Substitutions in an antibody Fv modelled against a DNA repair methyltransferase

The target is methylated-DNA--protein-cysteine methyltransferase from Actinomycetota, possibly a single domain of it: MAAITDEQVETVRALVASVPSGAVTTYGDIADAAGLPSPRIVAWIMRTDSSDLPWHRVIRASGRPAPHLATRQLERLRAEGVLARDGRIALAEYRHTF

The starting design is an antibody Fv: VH: EVQLVQSGAEVKKPGASVKVSCKASGYTSTSYIIHWVRQAPGQGLEWIGGIITGVNVIVYRRKFQGRVTMTADTSTSTVYMELSSLRSEDTAVYYCARVGKHYALDVWGQGTLVTVSS VL: DVQVTQSPSSLSASVGDRVTITCRSSQSLKDDYGKTYLSWYLHKPGKAPQLLIYEASNRASGVPDRFSGSGSGTDFTLTISSLQPEDFATYYCMQYSDLPDTFGQGTKVEIK

A model of the two together, with the target as the first chain:
Amino acid sequence: MAAITDEQVETVRALVASVPSGAVTTYGDIADAAGLPSPRIVAWIMRTDSSDLPWHRVIRASGRPAPHLATRQLERLRAEGVLARDGRIALAEYRHTF
Amino acid sequence: EVQLVQSGAEVKKPGASVKVSCKASGYTSTSYIIHWVRQAPGQGLEWIGGIITGVNVIVYRRKFQGRVTMTADTSTSTVYMELSSLRSEDTAVYYCARVGKHYALDVWGQGTLVTVSS
Amino acid sequence: DVQVTQSPSSLSASVGDRVTITCRSSQSLKDDYGKTYLSWYLHKPGKAPQLLIYEASNRASGVPDRFSGSGSGTDFTLTISSLQPEDFATYYCMQYSDLPDTFGQGTKVEIK
């Protein structure tokens, strides 16, 4: 089984914190940049440490937020100039590069 | 080989707390992922929460938030689940299970029966 | 929370029968890389659950060939091609795409 290291957790936190207002990233992009094998681990880390991080800037690669959080996430993104069309964010317009 | 060995059965009264241990053997890493799952009599499997040890990343199912605490002692490779304010409906077999390389639950402990009765 | 619903709740079958159990998720369990986060477990009274299938269709180590999983997105199937006496058990699907991980309600397979 692959171990999850302190360094990987801190890297995920740093990557999320680095996404500026007006941009978004995906769980997959963070996982790739942190050397993690699965975006699920990113979601775990964000659930634990989400209060001090711009979690609303992390979305699914489809451009859609999680259905149960869609309203809150889209509201915060809209306040930052990130707009959705039919509940979907065009990643090509807003995607942050690591 | 990874094995998970749990502490023995417990009998508790309503309002008490129980702390179940899960000792992992066969690991060389201090960071691994353990889930806790229970089965009440006549019921299905119910996920309680999970912990990534070493870095102490913990997620609880909302139903148990405020009553459950998961901890780990990396020096003994042991994970603990403590459930407080016990009720009769908390009577169940409690399992620890590891998240394997494919993120499914591939190794399970033998289970710990917790009985809550007056 | 993602809901997973199994069908049927129970069934009776004879040794040698083909048995099919379905699991339906309230949302897609597929990630951006095409991996699907649905697993199947076998559980007998007095024993620990046993992983049968991970990622919807991959047999776990040591699981006999008669067990197979299939499915896409939201609809999943566990098939036992020729039921054996030791397959009398309760079967659970579990989604592990979104936290919290959630189990189906179980399907009890009884041997006639």
């Amino acid at each position: 089984m692959a171990a999850i290291t302190d360094e990987q957790v801190e890297t995920v936190r740093a990557l999320v914190a680095s996404v500026p207002s007006g941009a978004v990233t995906t769980y997959g992009d963070i996982a790739d940049a942190a050397g993690l094998p699965s975006p699920r681990i990113v979601a775990w880390i964000m659930r634990t440490d989400s209060s001090d991080l711009p979690w609303h800037r992390v979305i699914r690669a489809s451009g859609r937020p999680a259905p149960h959080l869609a309203t809150r996430q889209l509201e915060r993104l809209r306040a930052e100039g990130v707009l959705a069309r039919d509940g979907r964010i065009a990643l090509a317009e807003y995607r942050h590069t690591f | 080989e990874v094995q998970l060995v749990q502490s023995g059965a417990e009998v508790k009264k309503p309002g008490a707390s129980v702390k179940v241990s899960c000792k992992a053997s066969g690991y060389t890493s201090t960071s691994y992922i353990i889930h806790w799952v229970r089965q009440a009599p006549g019921q299905g499997l119910e996920w309680i929460g999970g912990i990534i040890t070493g870095v102490n990343v913990i997620v609880y199912r909302r139903k148990f938030q405020g009553r459950v605490t998961m901890t780990a002692d990396t020096s003994t490779s042991t994970v603990y689940m403590e459930l407080s304010s016990l009720r009769s409906e908390d009577t169940a077999v409690y399992y620890c299970a590891r998240v394997g390389k494919h993120y499914a639950l591939d190794v399970w402990g033998q289970g710990t029966l917790v009985t809550v009765s007056s | 929370d993602v809901q997973v619903t199994q069908s049927p709740s129970s069934l009776s079958a004879s040794v040698g029968d083909r048995v099919t159990i379905t699991c339906r998720s309230s949302q897609s369990l597929k990630d951006d890389y095409g991996k699907t986060y649905l697993s199947w477990y076998l559980h007998k009274p007095g024993k620990a659950p046993q992983l049968l299938i991970y990622e919807a269709s991959n047999r776990a180590s040591g699981v006999p060939d008669r067990f197979s999983g299939s499915g896409s997105g939201t609809d999943f199937t566990l098939t036992i091609s020729s039921l054996q006496p030791e397959d009398f058990a309760t079967y659970y699907c579990m989604q592990y795409s979104d936290l919290p991980d959630t189990f189906g309600q179980g399907t009890k397979v009884e041997i006639k």

The site takes in the target's N-terminal segment from Met1 to Val9, a patch around Tyr27 and Gly28, the stretch from Leu36 to Thr48, and residues from Ile59 to Pro67. Antibody residues carry the prefix H: or L: for the heavy or light chain, and target residues have no prefix. Numbering runs sequentially along each chain and follows no antibody scheme. However plausible they appear, all structures and binding effects described here are computed, and none is measured.

1. According to the prediction, the L:D101Y mutant binds the target less well than the starting design. The substitution replaces a small acid in CDR-L3 with a large aromatic side chain. Neither antibody can be placed reliably on the target, so no contact explains the loss.

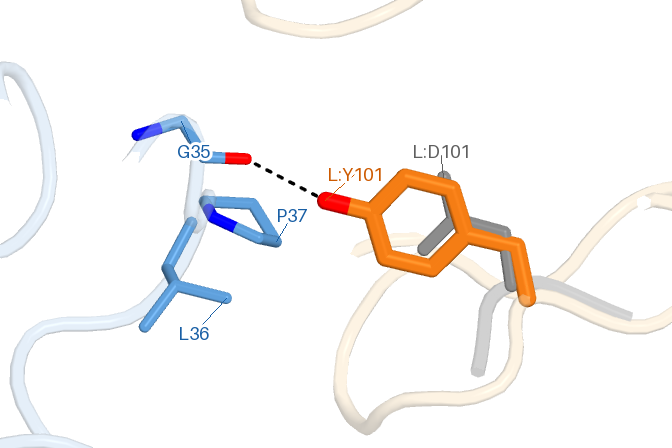
L:D101Y near target Gly35, Leu36 and Pro37, with the old binder laid onto the new pose, the old side chain in gray, the new in orange and target residues in blue. Here and below, any dashes link polar atoms that lie close in one sampled model; the description keeps to bonds found in a majority of the models.

2. For H:G50S, the computed verdict is an impaired binder. Serine adds a side chain to this CDR-H2 position and restricts its backbone. Either effect could matter, but the binding mode is uncertain before and after.

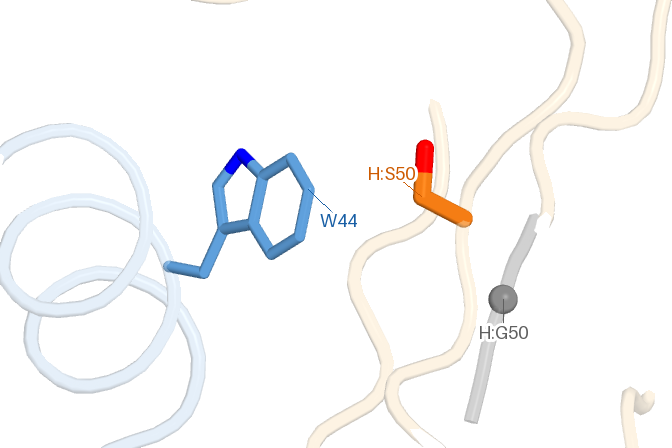
H:G50S with target Trp44.

3. The H:V57T mutant is expected to bind less avidly than the starting design. Threonine keeps the branched shape of this CDR-H2 valine but exchanges a methyl for a hydroxyl. This suggests a preference for a nonpolar group, although no dependable pose supports the inference.

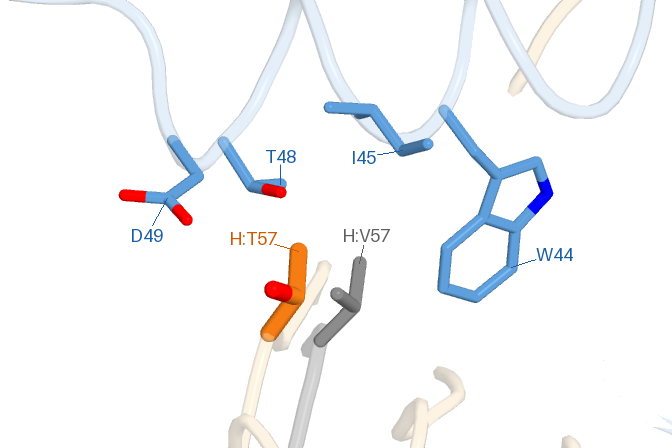
H:V57T with target Trp44, Ile45, Thr48 and Asp49.

4. With H:S31F, predicted binding suffers. A small polar residue in CDR-H1 becomes a bulky hydrophobic one, and the complex remains too poorly defined to show why this is unfavorable.

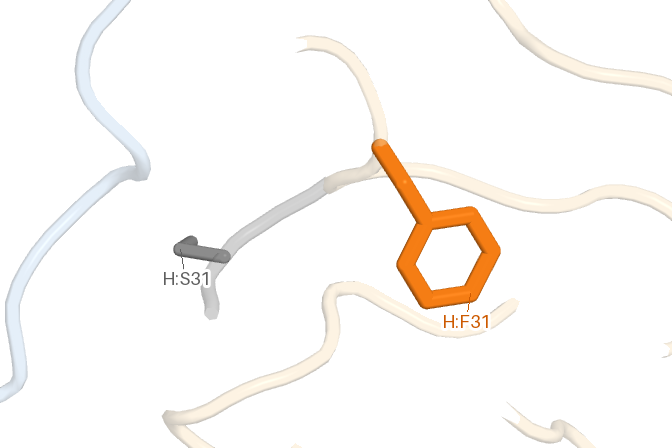
H:S31F, with the old binder laid onto the new pose and no target residue near enough to draw.

5. The L:L99I mutant is predicted to bind much as the starting design does. The substitution moves a branch point in a CDR-L3 side chain while preserving its size and hydrophobicity. The pose stays unresolved, and leucine is retained.

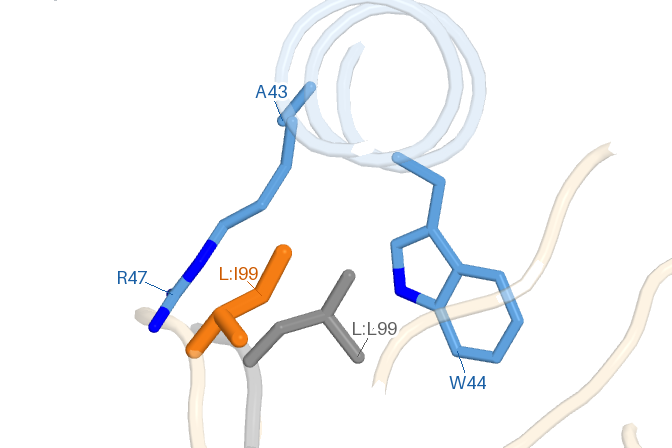
L:L99I with target Ala43, Trp44 and Arg47.

6. The modelled verdict on H:V59F is a weaker binder. Both side chains are hydrophobic, so the size or shape of the ring may be the difficulty in CDR-H2. Neither model is firm enough to demonstrate a clash.

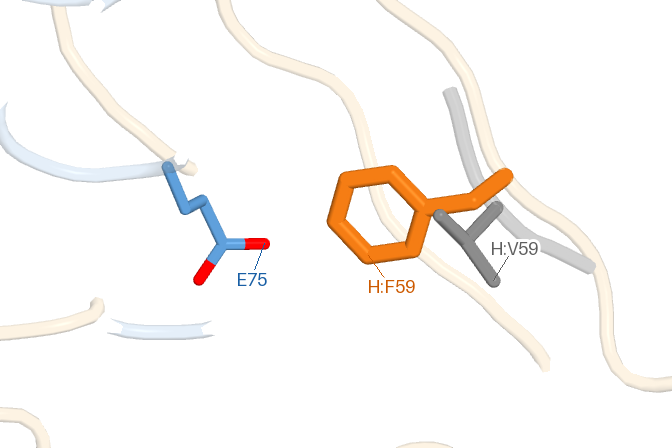
H:V59F with target Glu75, the old binder laid onto the new pose.

7. The L:D32V mutant should, by calculation, hold the target less tightly than the starting design. Valine removes a charge and the side chain's capacity for hydrogen bonding from this CDR-L1 position. With both poses uncertain, no lost partner can be identified.

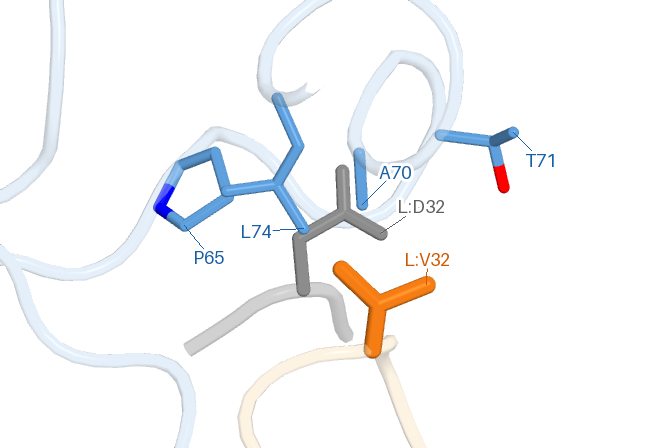
L:D32V with target Pro65, Ala70, Thr71 and Leu74, the old binder laid onto the new pose.

8. As for L:L99V, computed binding is essentially unaffected. Leucine, isoleucine and valine thus fare alike here, which suggests some tolerance among aliphatic residues, at least in an antibody with no settled pose. Leucine again stays.

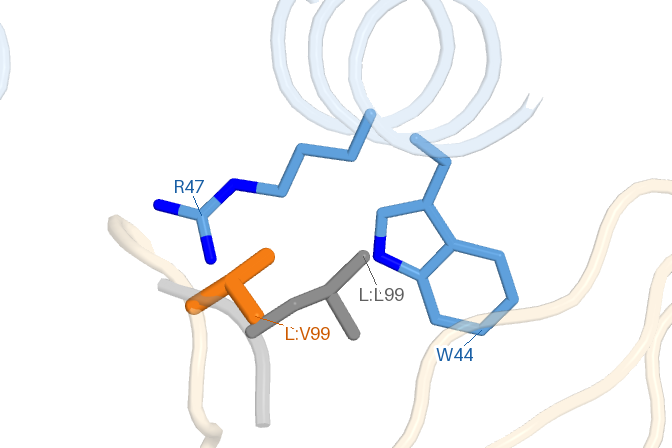
L:L99V with target Trp44 and Arg47.

9. The prediction has H:V55K binding worse than the starting design, which remains the best design so far. A compact hydrophobic residue in CDR-H2 becomes long and positively charged, but there are no trustworthy contacts to account for the result.

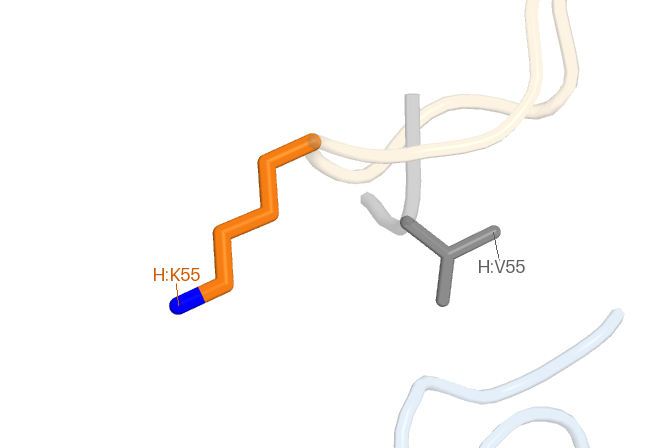
H:V55K, with the old binder laid onto the new pose and no target residue within drawing range.

10. For H:K101D, the predicted verdict is an improved binder. The antibody now takes a defined position, in which H:Asp101 of CDR-H3 rests against target Met1 and hydrogen bonds to its backbone. A carboxylate can accept a backbone hydrogen bond and plausibly suits the positive amino terminus, which would repel lysine. The substitution is carried forward.

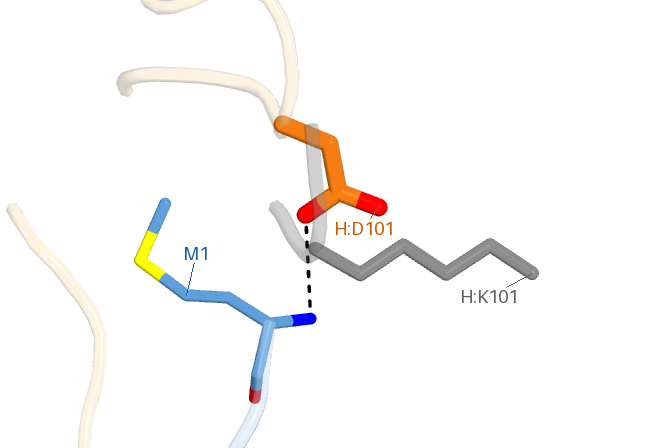
H:K101D with target Met1.

11. The H:I58A mutant is expected to bind far less avidly than the best design so far. H:Ile58 in CDR-H2 hydrogen bonds through its backbone to target Thr48, whereas the mutant has no reliable pose. Alanine has the same backbone groups, so the contact alone does not explain the loss. The larger side chain may hold this segment in position, and it is kept.

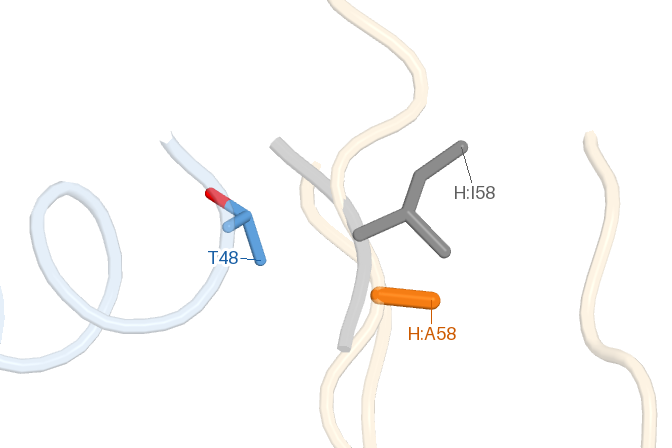
H:I58A with target Thr48.

12. With L:D32I, modelled binding suffers severely. L:Asp32 lies against target Ala61 and Ser62 and hydrogen bonds to their backbone, while the mutant can no longer be placed with confidence. Like valine, isoleucine has no side-chain acceptor, which may explain why both fare poorly. Aspartate stays.

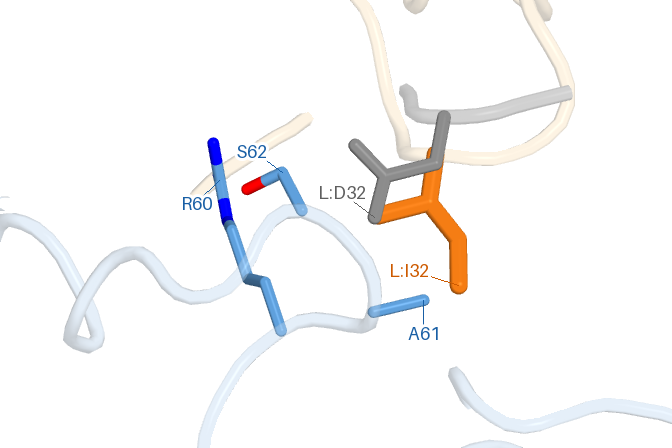
L:D32I with target Arg60, Ala61 and Ser62, the mutant laid onto the earlier design's pose.

13. According to the prediction, H:Y103F binds better than the best design so far. Either ring at this CDR-H3 position sits against target Met1, Ser38, Arg40 and Ile41, and the mutant gains a contact between H:Ile52 and target Ile41. The tyrosine hydroxyl makes no hydrogen bond to the target, so removing it may spare the cost of burying a polar group. The substitution joins H:K101D.

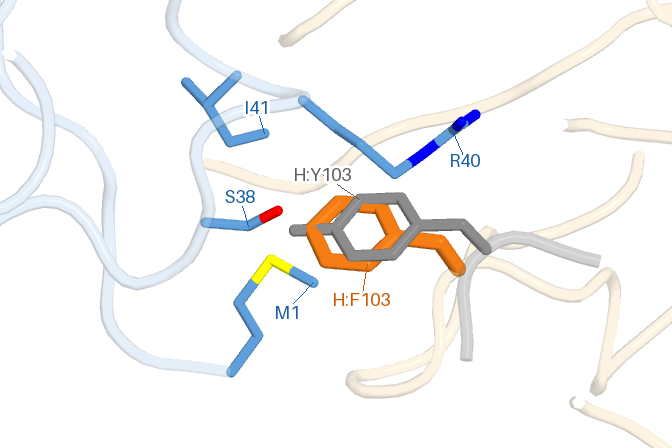
H:Y103F with target Met1, Ser38, Arg40 and Ile41.

14. The computed verdict on H:D101R is an impaired binder. Arginine only grazes target Met1 and loses the hydrogen bond that aspartate makes to its backbone. Both basic residues tried here fall behind the acid, consistent with a preference for negative charge near the amino terminus. H:Asp101 is retained.

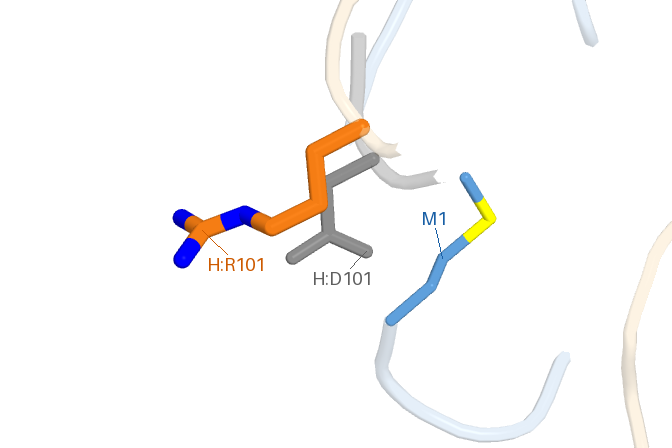
H:D101R with target Met1.

15. The L:D32S mutant is predicted to bind less avidly than the best design so far. In that design L:Asp32 packs against target Ala61, though without the hydrogen bonds seen earlier, and serine scarcely reaches it. Polarity alone seems insufficient, and the length or charge of aspartate may be needed. The substitution is dropped.

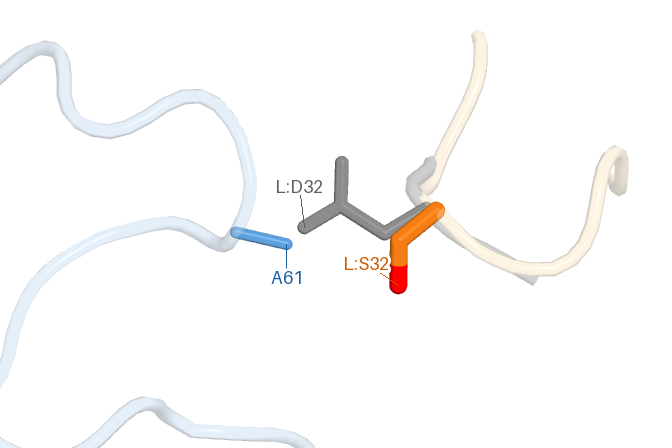
L:D32S with target Ala61, the old binder laid onto the new pose.

16. With L:Y37G, predicted binding improves greatly. L:Tyr37 in CDR-L1 has no persistent contact with the target, and glycine merely brushes Arg40, so the gains lie elsewhere. L:Asp31 now forms a salt bridge with target Arg40 and packs against Pro39, and L:Gln27 meets target Pro67, while H:Ser31 loses its packing against target Ile4. Removing the ring may give CDR-L1 the room or flexibility to settle onto the target. The substitution is kept.

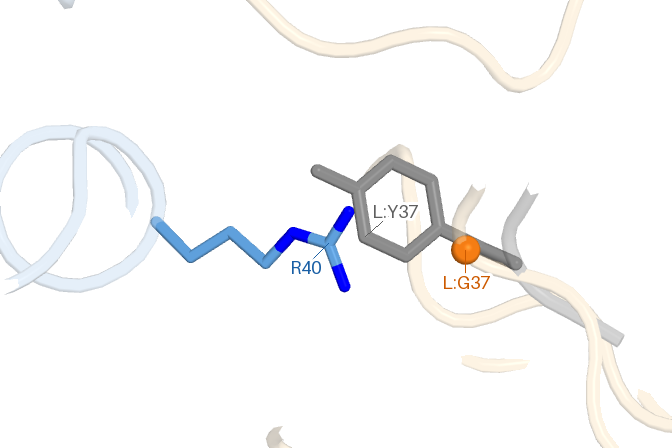
L:Y37G with target Arg40.

The best design overall combines H:K101D, H:Y103F and L:Y37G, and is predicted to bind far better than the start, through a confidently modelled interface: VH: EVQLVQSGAEVKKPGASVKVSCKASGYTSTSYIIHWVRQAPGQGLEWIGGIITGVNVIVYRRKFQGRVTMTADTSTSTVYMELSSLRSEDTAVYYCARVGDHFALDVWGQGTLVTVSS VL: DVQVTQSPSSLSASVGDRVTITCRSSQSLKDDYGKTGLSWYLHKPGKAPQLLIYEASNRASGVPDRFSGSGSGTDFTLTISSLQPEDFATYYCMQYSDLPDTFGQGTKVEIK

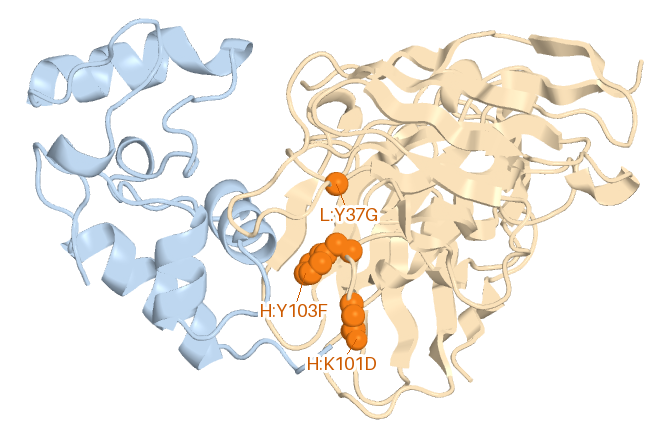
The final complex, with the target in pale blue, the binder in pale orange and the side chains that differ from the start as orange spheres.

The predictions favor a largely hydrophobic heavy-chain surface. H:Ile33, H:His35, H:Ile52, H:Val57 and H:Val59 gather around target Trp44 together with L:Leu99, while H:Val55 lies against the target's N-terminal segment and the H:Ile58 backbone bonds to Thr48. In CDR-H3, the preferred residues are an acid, H:Asp101, beside target Met1 and a nonpolar ring, H:Phe103, against Arg40 and Ile41. The first preference may depend on the target chain really beginning at Met1.

On the light chain, the predictions favor acidic side chains, with glycine in place of the bulky L:Tyr37. L:Asp31 and L:Asp98 pair with target Arg40 and Arg60, respectively, L:Tyr33 hydrogen bonds to target Asp32, and the L:Tyr96 backbone bonds to Arg40, although no substitution tests these residues. L:Asp32 bonds to the target backbone at Tyr27, Gly28 and Ala61.

The changes to avoid, by prediction, are a basic residue in place of H:Asp101, truncation of H:Ile58, and a hydrophobic or shorter replacement for L:Asp32. On weaker structural evidence, the predictions also disfavor added bulk at H:Ser31, H:Gly50, H:Val59 or L:Asp101, and polar or charged replacements for H:Val55 and H:Val57.